# Mutational Analysis of a Nanobody Designed Against an Alphaproteobacterial Toxin

The starting design was a 125-residue nanobody modelled against a toxin from Alphaproteobacteria, with its CDR2 loop on a helical surface and its CDR3 loop beside the target's N-terminal strand. Every structure and binding effect described here was computed, and none was measured.

Target sequence: MAEFRLRPEADDDLASIWRWTLDRWSRNQADDYHDTLTAAMALLAEEPHRGQSAADIDEGLMRRTCNAHVIFYRLANHGIDVVRVLHAKMNWATHLKDDE

Starting nanobody: QVQLVESGGGSVQAGGSLRLSCAASGSILRFLVVGWFRQAPGKEREGVAALFVKSRYAYYANSVKGRFTVSLDNAKNTVYLQMNSLKPEDTALYYCAAVKRIVTFSLSESVFDYWGQGTQVTVSA

Here is the predicted structure of the unmutated complex.
């Protein structure tokens, strides 16, 4: 069965997005957006090829836009590892590391 | 203390249908994911289905895909498992489970923090 796992940096990204959304809108909207992002990760775990290659940033990296953010992930034996969740208008290269 | 209570179990002939209900003592919308698990005699408890509560995205084990449907009725604060085309192999104690926050998502018991007591489903040939 396909799973997704959040790396620590991706978990931190989701927490930051949740707090930003709470500060600007509401708890309900922050919770709704968190659900939307994590449900998208579950879909990518089942169908990892729905994203695009981000090999221009790092070999084997994949990405998929979800609303205002981009989910960066890698294929893994269990499904996917979610590496980062970054705003679509960021300079992604400066925020992504070689990890592992 | 949040409690989950399953209902709707019973006996049915193969090919029949049942609908299980999972009610929470507090709002079901406080959870991120609600799941259904089952345990047949002499077997490990296995994940059957899960629902991301707000987006309504549903995830199914391959053995039940196309036959079972998980859904939420927000007005009734209840998650349902509609089980169609039931087989004797579906005979098990069915549990509702829930979690508020995840760092890993799978149909594994370890992902879920809140559990009901279970409701028996028996499918005769």
């Amino acid at each position: 069965m396909a799973e997704f796992r959040l790396r620590p940096e991706a978990d931190d990204d989701l927490a930051s997005i949740w707090r930003w959304t709470l500060d600007r809108w509401s708890r309900n909207q922050a919770d709704d957006y968190h659900d939307t992002l994590t449900a998208a990760m579950a879909l990518l775990a089942e169908e990892p090829h729905r994203g695009q290659s981000a090999a221009d940033i790092d070999e084997g990296l994949m990405r998929r836009t979800c609303n205002a953010h981009v989910i960066f992930y890698r294929l893994a034996n269990h499904g996917i590892d979610v590496v980062r969740v970054l705003h679509a208008k960021m300079n992604w290269a400066t925020h992504l590391k070689d990890d592992e | 203390q949040v409690q989950l209570v399953e209902s709707g179990g019973g006996s049915v002939q193969a090919g029949g249908s049942l609908r299980l209900s999972c009610a929470a003592s507090g709002s079901i919308l406080r959870f991120l994911v609600v799941g259904w698990f089952r345990q047949a005699p002499g077997k490990e408890r296995e994940g059957v289905a899960a629902l991301f509560v707000k987006s309504r995205y549903a995830y199914y084990a391959n053995s039940v895909k196309g036959r079972f449907t998980v859904s939420l009725d927000n007005a009734k604060n209840t998650v349902y498992l509609q089980m169609n085309s039931l087989k004797p192999e579906d005979t098990a104690l069915y549990y509702c489970a829930a979690v508020k926050r995840i760092v890993t998502f799978s149909l594994s018991e370890s992902v879920f923090d809140y559990w009901g007591q279970g409701t028996q489903v028996t499918v005769s040939a």

Residues are numbered sequentially along each chain, without an antibody numbering scheme. The binder's Leu32, in CDR1, and Lys54 and Ser55, in CDR2, met an acidic patch around the target's Asp35. Its Phe52, Tyr57 and Tyr59 covered the neighboring surface, from the target's Thr38 to Glu46. In CDR3, binder residues Ile102 to Leu107 ran alongside the target's Met1 to Leu6, pairing backbone to backbone with the strand.

Each candidate was made by mutating the incumbent, the best design so far, and was compared with it. All mutations were in the binder.

## 1. Leu107 to Phe

Leu107, in CDR3, rested against the target's Met1. With Phe in its place, the candidate was predicted to bind much more weakly and was discarded. No reliable pose emerged, so the cause is uncertain, but a rigid ring may fit this end of the loop less well than leucine does.

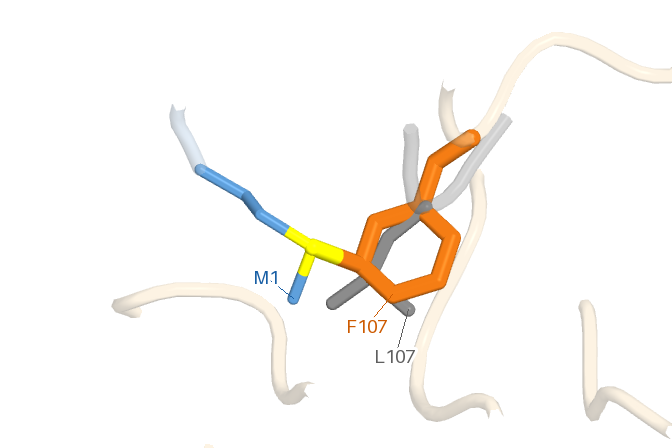
Leu107 to Phe near the target's Met1, with the old side chain in gray, the new one in orange and target residues in blue. Each close-up shows one of several predicted models, with close polar atoms joined by dashes; the description keeps to bonds found in a majority of the models.

## 2. Ser55 to His

Ser55, in CDR2, hydrogen-bonded to the target's Asp35 through both its backbone and its hydroxyl. Histidine here was computed to be strongly unfavorable, and the starting design remained the incumbent. The complex could not be modelled with confidence. A small hydroxyl can reach a carboxylate that lies close to the backbone, whereas an imidazole probably crowds it.

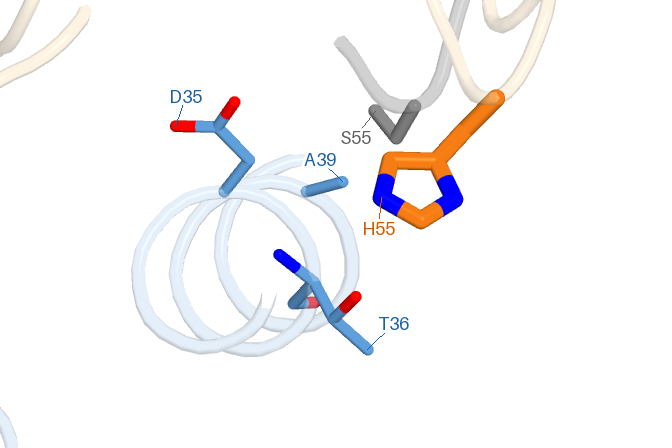
Ser55 to His, with the target's Asp35, Thr36 and Ala39.

## 3. Phe52 to Met

The ring of Phe52, in CDR2, lay on the target's Thr38, Ala39 and Ala42. The Met candidate was predicted to bind far more weakly and was set aside. Its placement on the target was uncertain. Small helical residues leave a shallow surface, which a flat ring plausibly covers better than a narrow, flexible chain of similar hydrophobicity.

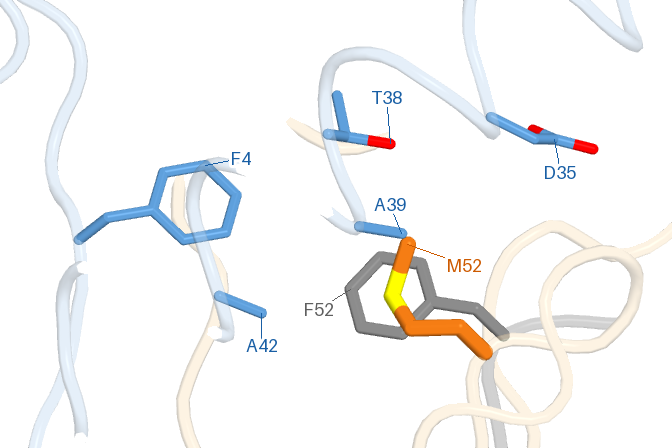
Phe52 to Met, with the target's Phe4, Asp35, Thr38, Ala39 and Ala42.

## 4. Arg30 to Ser and Glu109 to Pro

Neither Arg30 in CDR1 nor Glu109 in CDR3 made lasting contact with the target. Together the mutations were computed to be favorable, and this candidate became the incumbent. The new residues also stayed clear of the target, although the binder's Leu32 gained packing against the target's His34. Proline may have stiffened CDR3, or serine may have let CDR1 settle differently, but their contributions could not be separated.

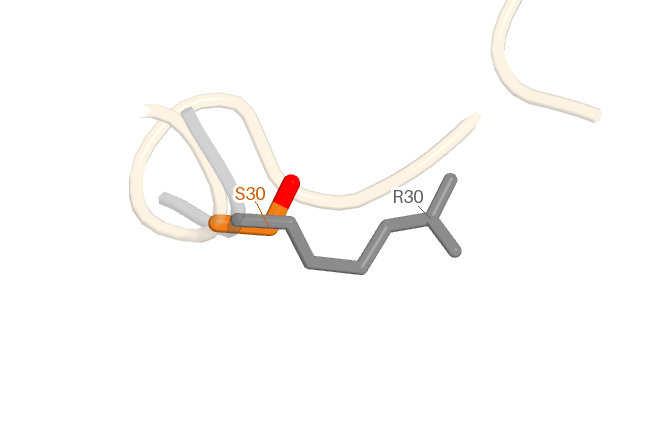
Arg30 to Ser, with no target residue near enough to be drawn.

## 5. Tyr57 to Leu

Tyr57, in CDR2, covered the target's Ala39, Ala42 and Leu43. Leucine was predicted to weaken binding greatly, so tyrosine was retained. No dependable pose was found. The shorter side chain probably could not span this hydrophobic patch, and it lacked the hydroxyl that had reached the target's Glu46 in the starting design.

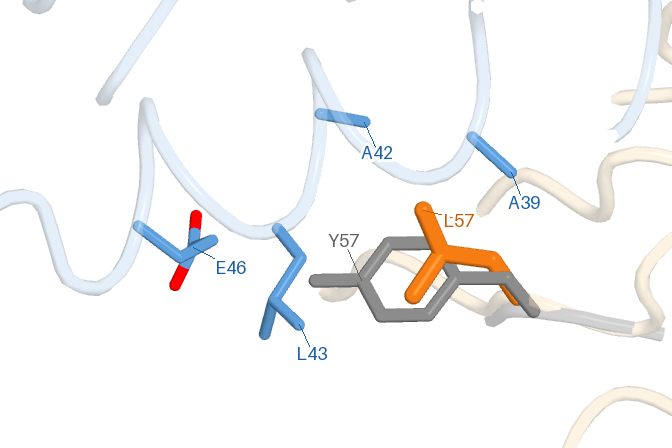
Tyr57 to Leu, overlaid on the earlier design's pose, with the target's Ala39, Ala42, Leu43 and Glu46.

## 6. Thr104 to Val

Thr104, in CDR3, packed against Arg5 of the target's strand. The Val candidate was predicted to bind more tightly and replaced the incumbent. Valine kept the same contact, so no new partner explained the gain. Exchanging a hydroxyl for a methyl preserves the branched shape that suits strands, and may better match the aliphatic stem of arginine.

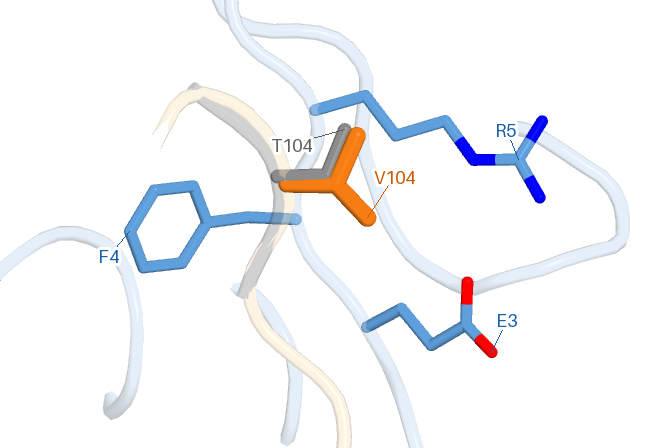
Thr104 to Val, with the target's Glu3, Phe4 and Arg5.

## 7. Phe52 to Tyr and Phe105 to Leu

In the incumbent, Phe52 touched the target's Asp35 as well as Thr38, Ala39 and Ala42. Phe105, in CDR3, paired with the backbone of the target's Phe4 and packed on Phe4 and Ala42. The double mutation was computed to be highly unfavorable and was dropped, having produced no trustworthy pose. Burial of a new hydroxyl at 52, loss of the ring at 105, or both could have been responsible.

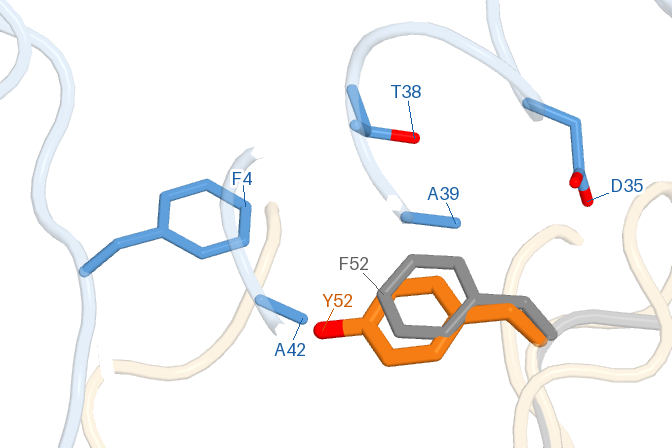
Phe52 to Tyr, superimposed on the earlier design's pose, with the target's Phe4, Asp35, Thr38, Ala39 and Ala42.

## 8. Lys54 to Arg

Lys54 lay across the target's Asp31, Asp32 and Asp35, with a salt bridge to Asp32 and a backbone hydrogen bond to Asp35. With Arg, the candidate was predicted to bind much more tightly, and it became the incumbent. Arginine preserved those contacts while adding a salt bridge to Asp31 and a hydrogen bond to Asn28 of the target. The charge was unchanged, so the gain probably came from the reach and breadth of the guanidinium group.

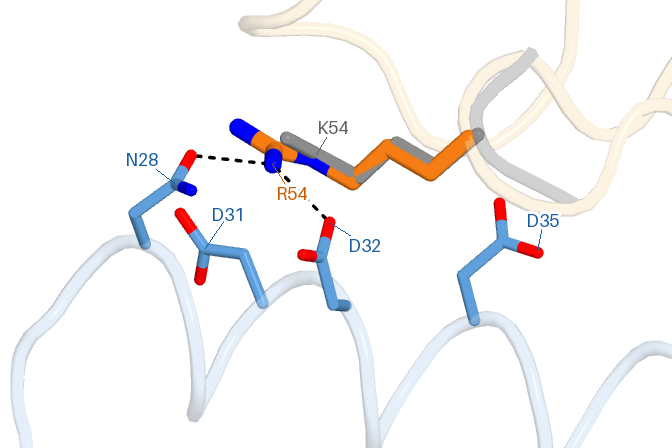
Lys54 to Arg, with the target's Asn28, Asp31, Asp32 and Asp35.

## 9. Arg54 to Lys and Arg101 to His

Arg54 engaged the target's Asn28 and the acidic patch, while Arg101, in CDR3, formed a salt bridge with the target's Asp11. Much weaker binding was predicted for this candidate, and both arginines stayed. Lys54 lost the bonds to Asn28 and Asp31, and His101 only grazed Asp11. Given candidate 8, the return to lysine could account for much of the loss, leaving the cost of His101 unknown.

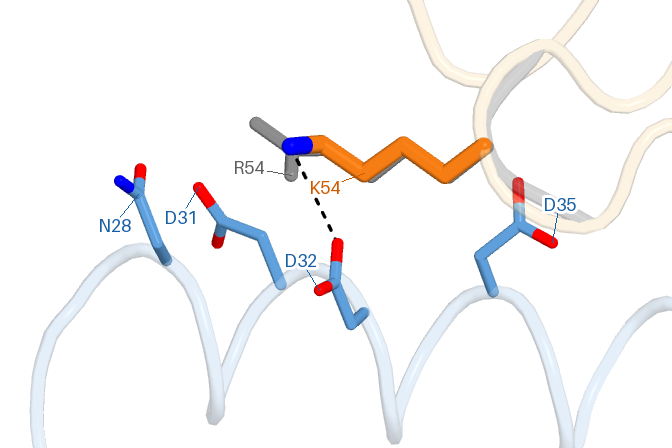
Arg54 to Lys, with the target's Asn28, Asp31, Asp32 and Asp35.

## 10. Phe52 to Glu and Val104 to Thr

Phe52 sat on the target's helix between Asp35 and Ala42, and Val104 on the target's Arg5. The combination was computed to be very unfavorable and was not kept. Its binding geometry was unresolved. Threonine undid the gain of candidate 6, while glutamate presumably put a negative charge on a largely nonpolar surface beside Asp35.

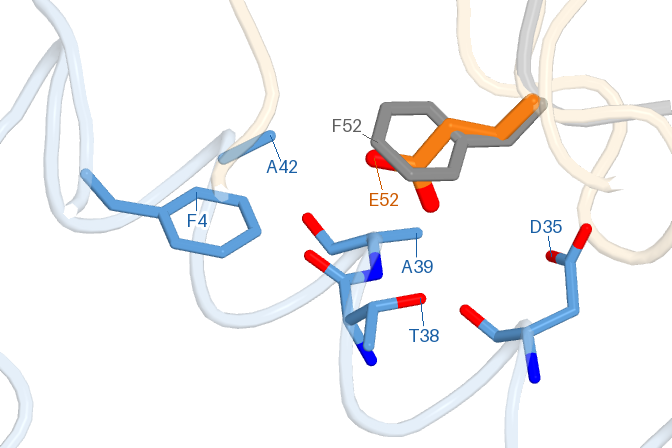
Phe52 to Glu, placed on the earlier design's pose, with the target's Phe4, Asp35, Thr38, Ala39 and Ala42.

## 11. Tyr59 to Phe

Tyr59, in CDR2, packed on the target's Met1 and Glu46 and hydrogen-bonded to the backbone of its Ala2. Predicted binding was essentially unchanged with Phe, and the incumbent stood. The new ring lay on the target's Ala42, Leu43 and Glu46. The binder's Tyr57 lost its contact with Ala42 and its hydrogen bond to Glu46, and framework Lys65 lost a salt bridge to Glu46. New hydrophobic packing may have offset these losses.

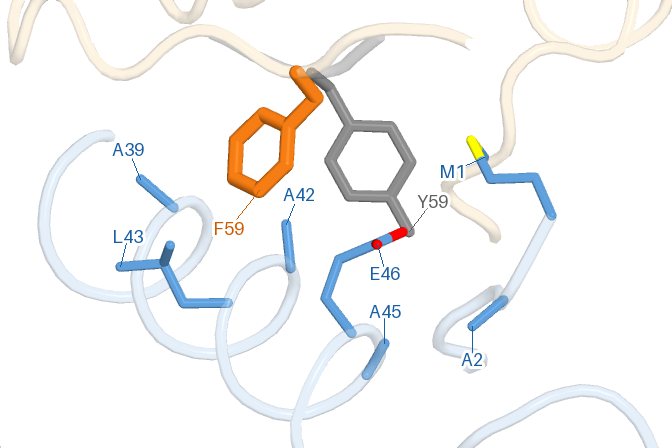
Tyr59 to Phe, with target residues including Met1, Ala2, Ala42, Leu43 and Glu46.

## 12. Arg54 to Leu

Arg54 made salt bridges to the target's Asp31 and Asp32 and a hydrogen bond to its Asn28. The Leu candidate was predicted to bind more weakly and was not adopted. Leucine still packed on Asp31 and Asp35 and kept the backbone bond to Asp35, but the side chain's polar interactions vanished, which probably explains the decline. The binder's Tyr59 and Leu107 also drew away from the target's Met1.

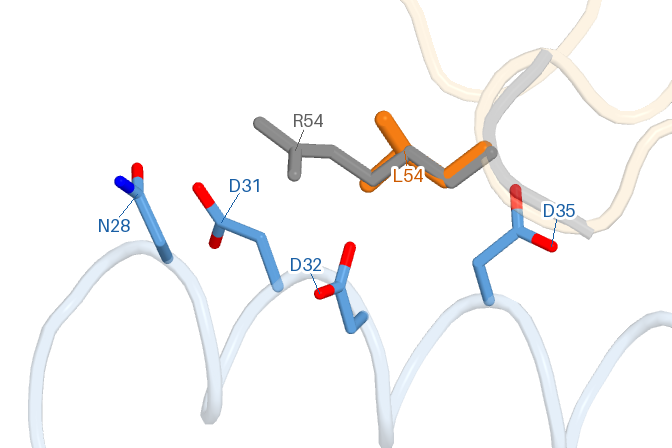
Arg54 to Leu, with the target's Asn28, Asp31, Asp32 and Asp35.

## 13. Val103 to Thr

Val103, in CDR3, shared a backbone hydrogen bond with the target's Leu6. Threonine was computed to be about neutral, so valine was carried forward. The bond persisted, suggesting that this position contributed mainly through its backbone.

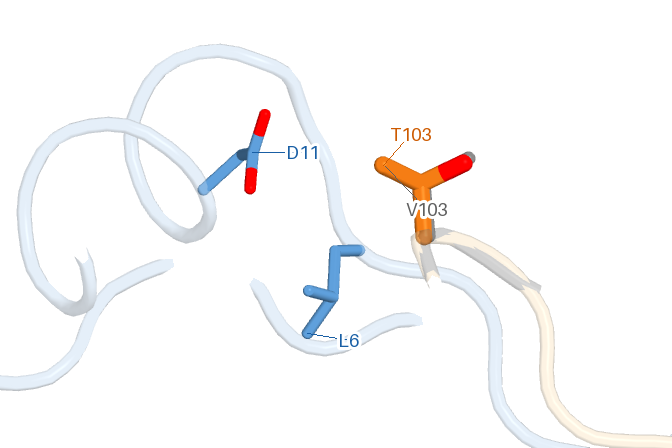
Val103 to Thr, with the target's Leu6 and Asp11.

## 14. Ser55 to Lys and Leu107 to Asn

Ser55 was hydrogen-bonded to the target's Asp35, and Leu107 contacted the target's Met1. Changing both was predicted to weaken binding sharply, leaving the incumbent in place. No convincing pose was obtained. Despite its complementary charge, lysine may have been too large for the serine site, and asparagine is a poor hydrophobic partner for methionine. Either could have caused the loss.

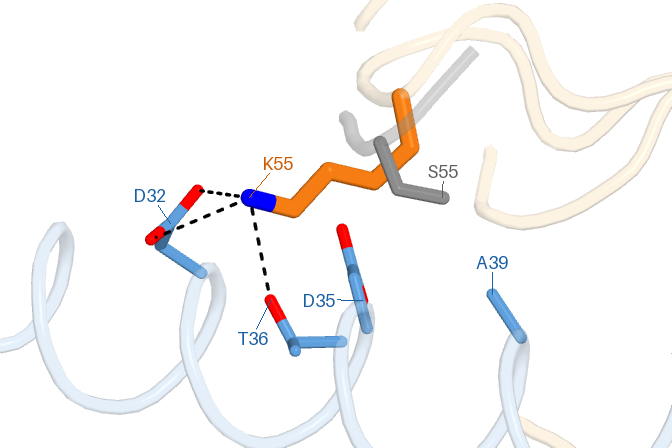
Ser55 to Lys, with the target's Asp32, Asp35, Thr36 and Ala39.

## 15. Arg54 to His and Val104 to Trp

Arg54 spanned the target's Asn28 and nearby aspartates, and Val104 lay against the target's Arg5. This pair was computed to be markedly unfavorable and was rejected. His54 hydrogen-bonded to Asp32 but made no salt bridges and did not reach Asn28, while Trp104 packed on the target's Glu3 as well as Arg5. The binder's Tyr59 took over Tyr57's hydrogen bond to Glu46, and these tyrosines lost packing on Met1 and Ala42, respectively. The missing salt bridges were a likely cause, though the bulky indole may have contributed.

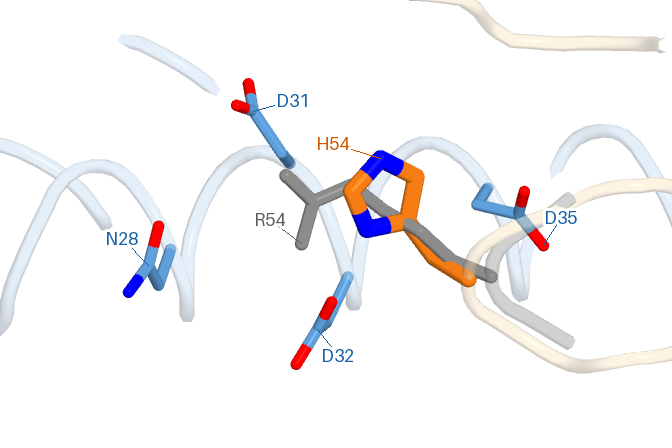
Arg54 to His, with the target's Asn28, Asp31, Asp32 and Asp35.

## 16. Val103 to Pro and Phe105 to Tyr

Val103 and Phe105 paired with the backbone at the target's Leu6 and Phe4, respectively, and Phe105 also packed on Phe4 and Ala42. The candidate was predicted to bind far more weakly and went no further. Its pose was too uncertain to interpret. Proline has no amide hydrogen and tends to disrupt strand pairing, while tyrosine may have brought a hydroxyl into a nonpolar site; neither mutation was tested alone.

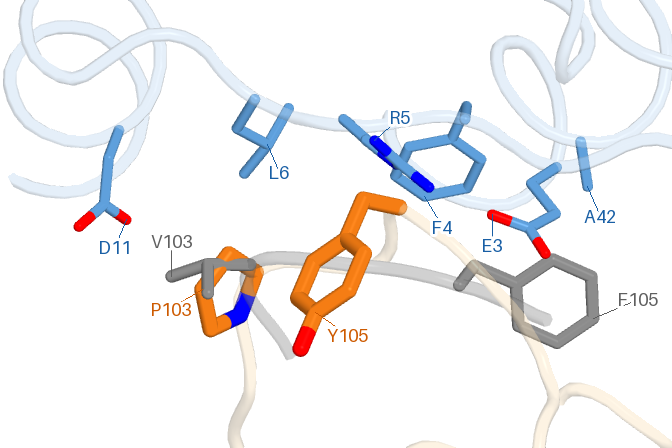
Phe105 to Tyr and Val103 to Pro, overlaid on the earlier design's pose, with the target's Glu3 to Leu6, Asp11 and Ala42.

## 17. Val103 to Arg

Val103 met the target through its backbone bond to Leu6. With Arg, the candidate was predicted to bind about as tightly as the incumbent, which was retained. Arginine kept that bond, packed on the target's Asp11 and formed a salt bridge with it. The bridge may have added little because the binder's Arg101 already paired with Asp11.

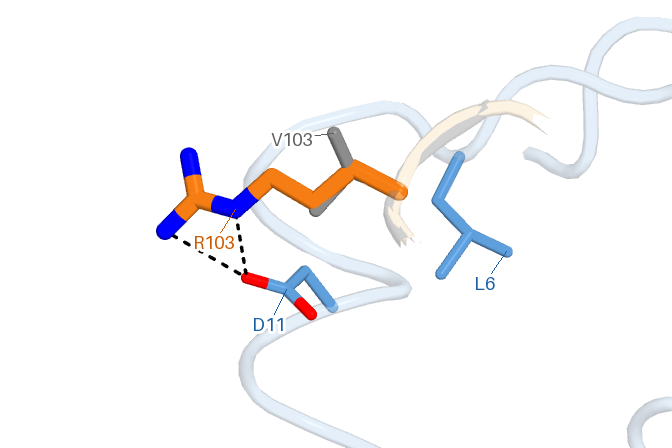
Val103 to Arg, with the target's Leu6 and Asp11.

## 18. Val53 to Lys and Tyr59 to Met

The backbone of Val53, in CDR2, hydrogen-bonded to the target's Asp35, while Tyr59 contacted the target's Met1, Ala2 and Glu46. These mutations were computed to be strongly unfavorable and were not carried forward. Lys53 made only marginal contact with Asp35, Met59 retained just the packing on Glu46, and the binder's Lys65 lost its salt bridge. Candidate 11 had tolerated losing that bridge and the bond to Ala2, so the likelier causes were the disturbed bond to Asp35 or the missing ring at 59.

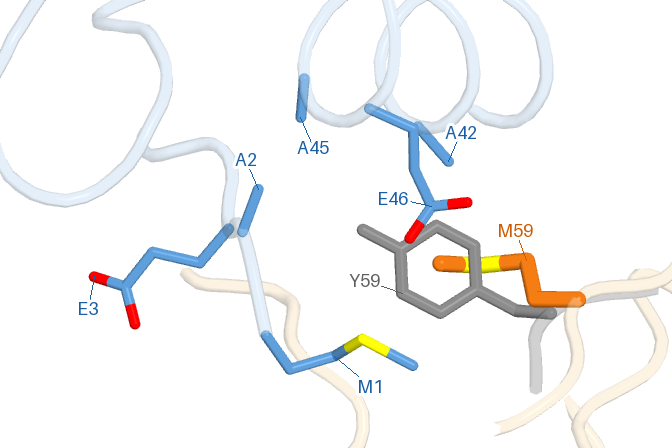
Tyr59 to Met, with the target's Met1, Ala2, Glu3, Ala42, Ala45 and Glu46.

## The final design

The best design overall was candidate 8, which combined Arg30 to Ser, Glu109 to Pro, Thr104 to Val and Lys54 to Arg. It was predicted to bind much more tightly than the starting design, and its interface was modelled with confidence.

Final nanobody: QVQLVESGGGSVQAGGSLRLSCAASGSILSFLVVGWFRQAPGKEREGVAALFVRSRYAYYANSVKGRFTVSLDNAKNTVYLQMNSLKPEDTALYYCAAVKRIVVFSLSPSVFDYWGQGTQVTVSA

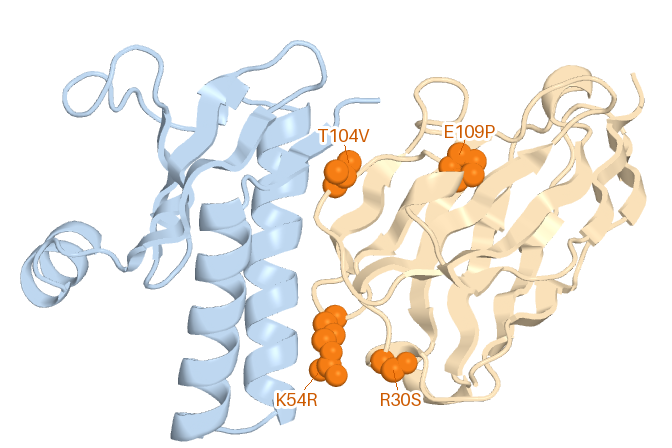
The final complex, with the target in pale blue, the binder in pale orange and the side chains that differ from the start as orange spheres.

## What the predictions favor against this target

At the target's acidic patch, the predictions favored arginine at binder position 54, reaching Asn28, Asp31 and Asp32, and a small hydrogen-bonding serine at 55. The backbone of binder residues 53 to 55 held Asp35. On the flatter surface from Thr38 to Leu43, they favored aromatic rings, with Phe at 52 and Tyr at 57. Position 59 accepted either Tyr or Phe.

Along the target's strand, the favored arrangement kept backbone pairing through binder positions 103 and 105, with Val at 104 and Leu at 107. Position 103 tolerated Val, Thr or Arg. Phe105 and Arg101 are reasonable to keep, although neither was mutated alone. Ser30 and Pro109 helped as a pair without touching the target.

The predictions argued against replacing the rings at 52 and 57 with nonaromatic side chains, enlarging 55, placing a ring at 107 or giving up arginine at 54. Proline within the paired strand was also suspect. An added salt bridge did not by itself guarantee tighter predicted binding, and the clearest gain came where one side chain could engage a whole cluster of polar target residues.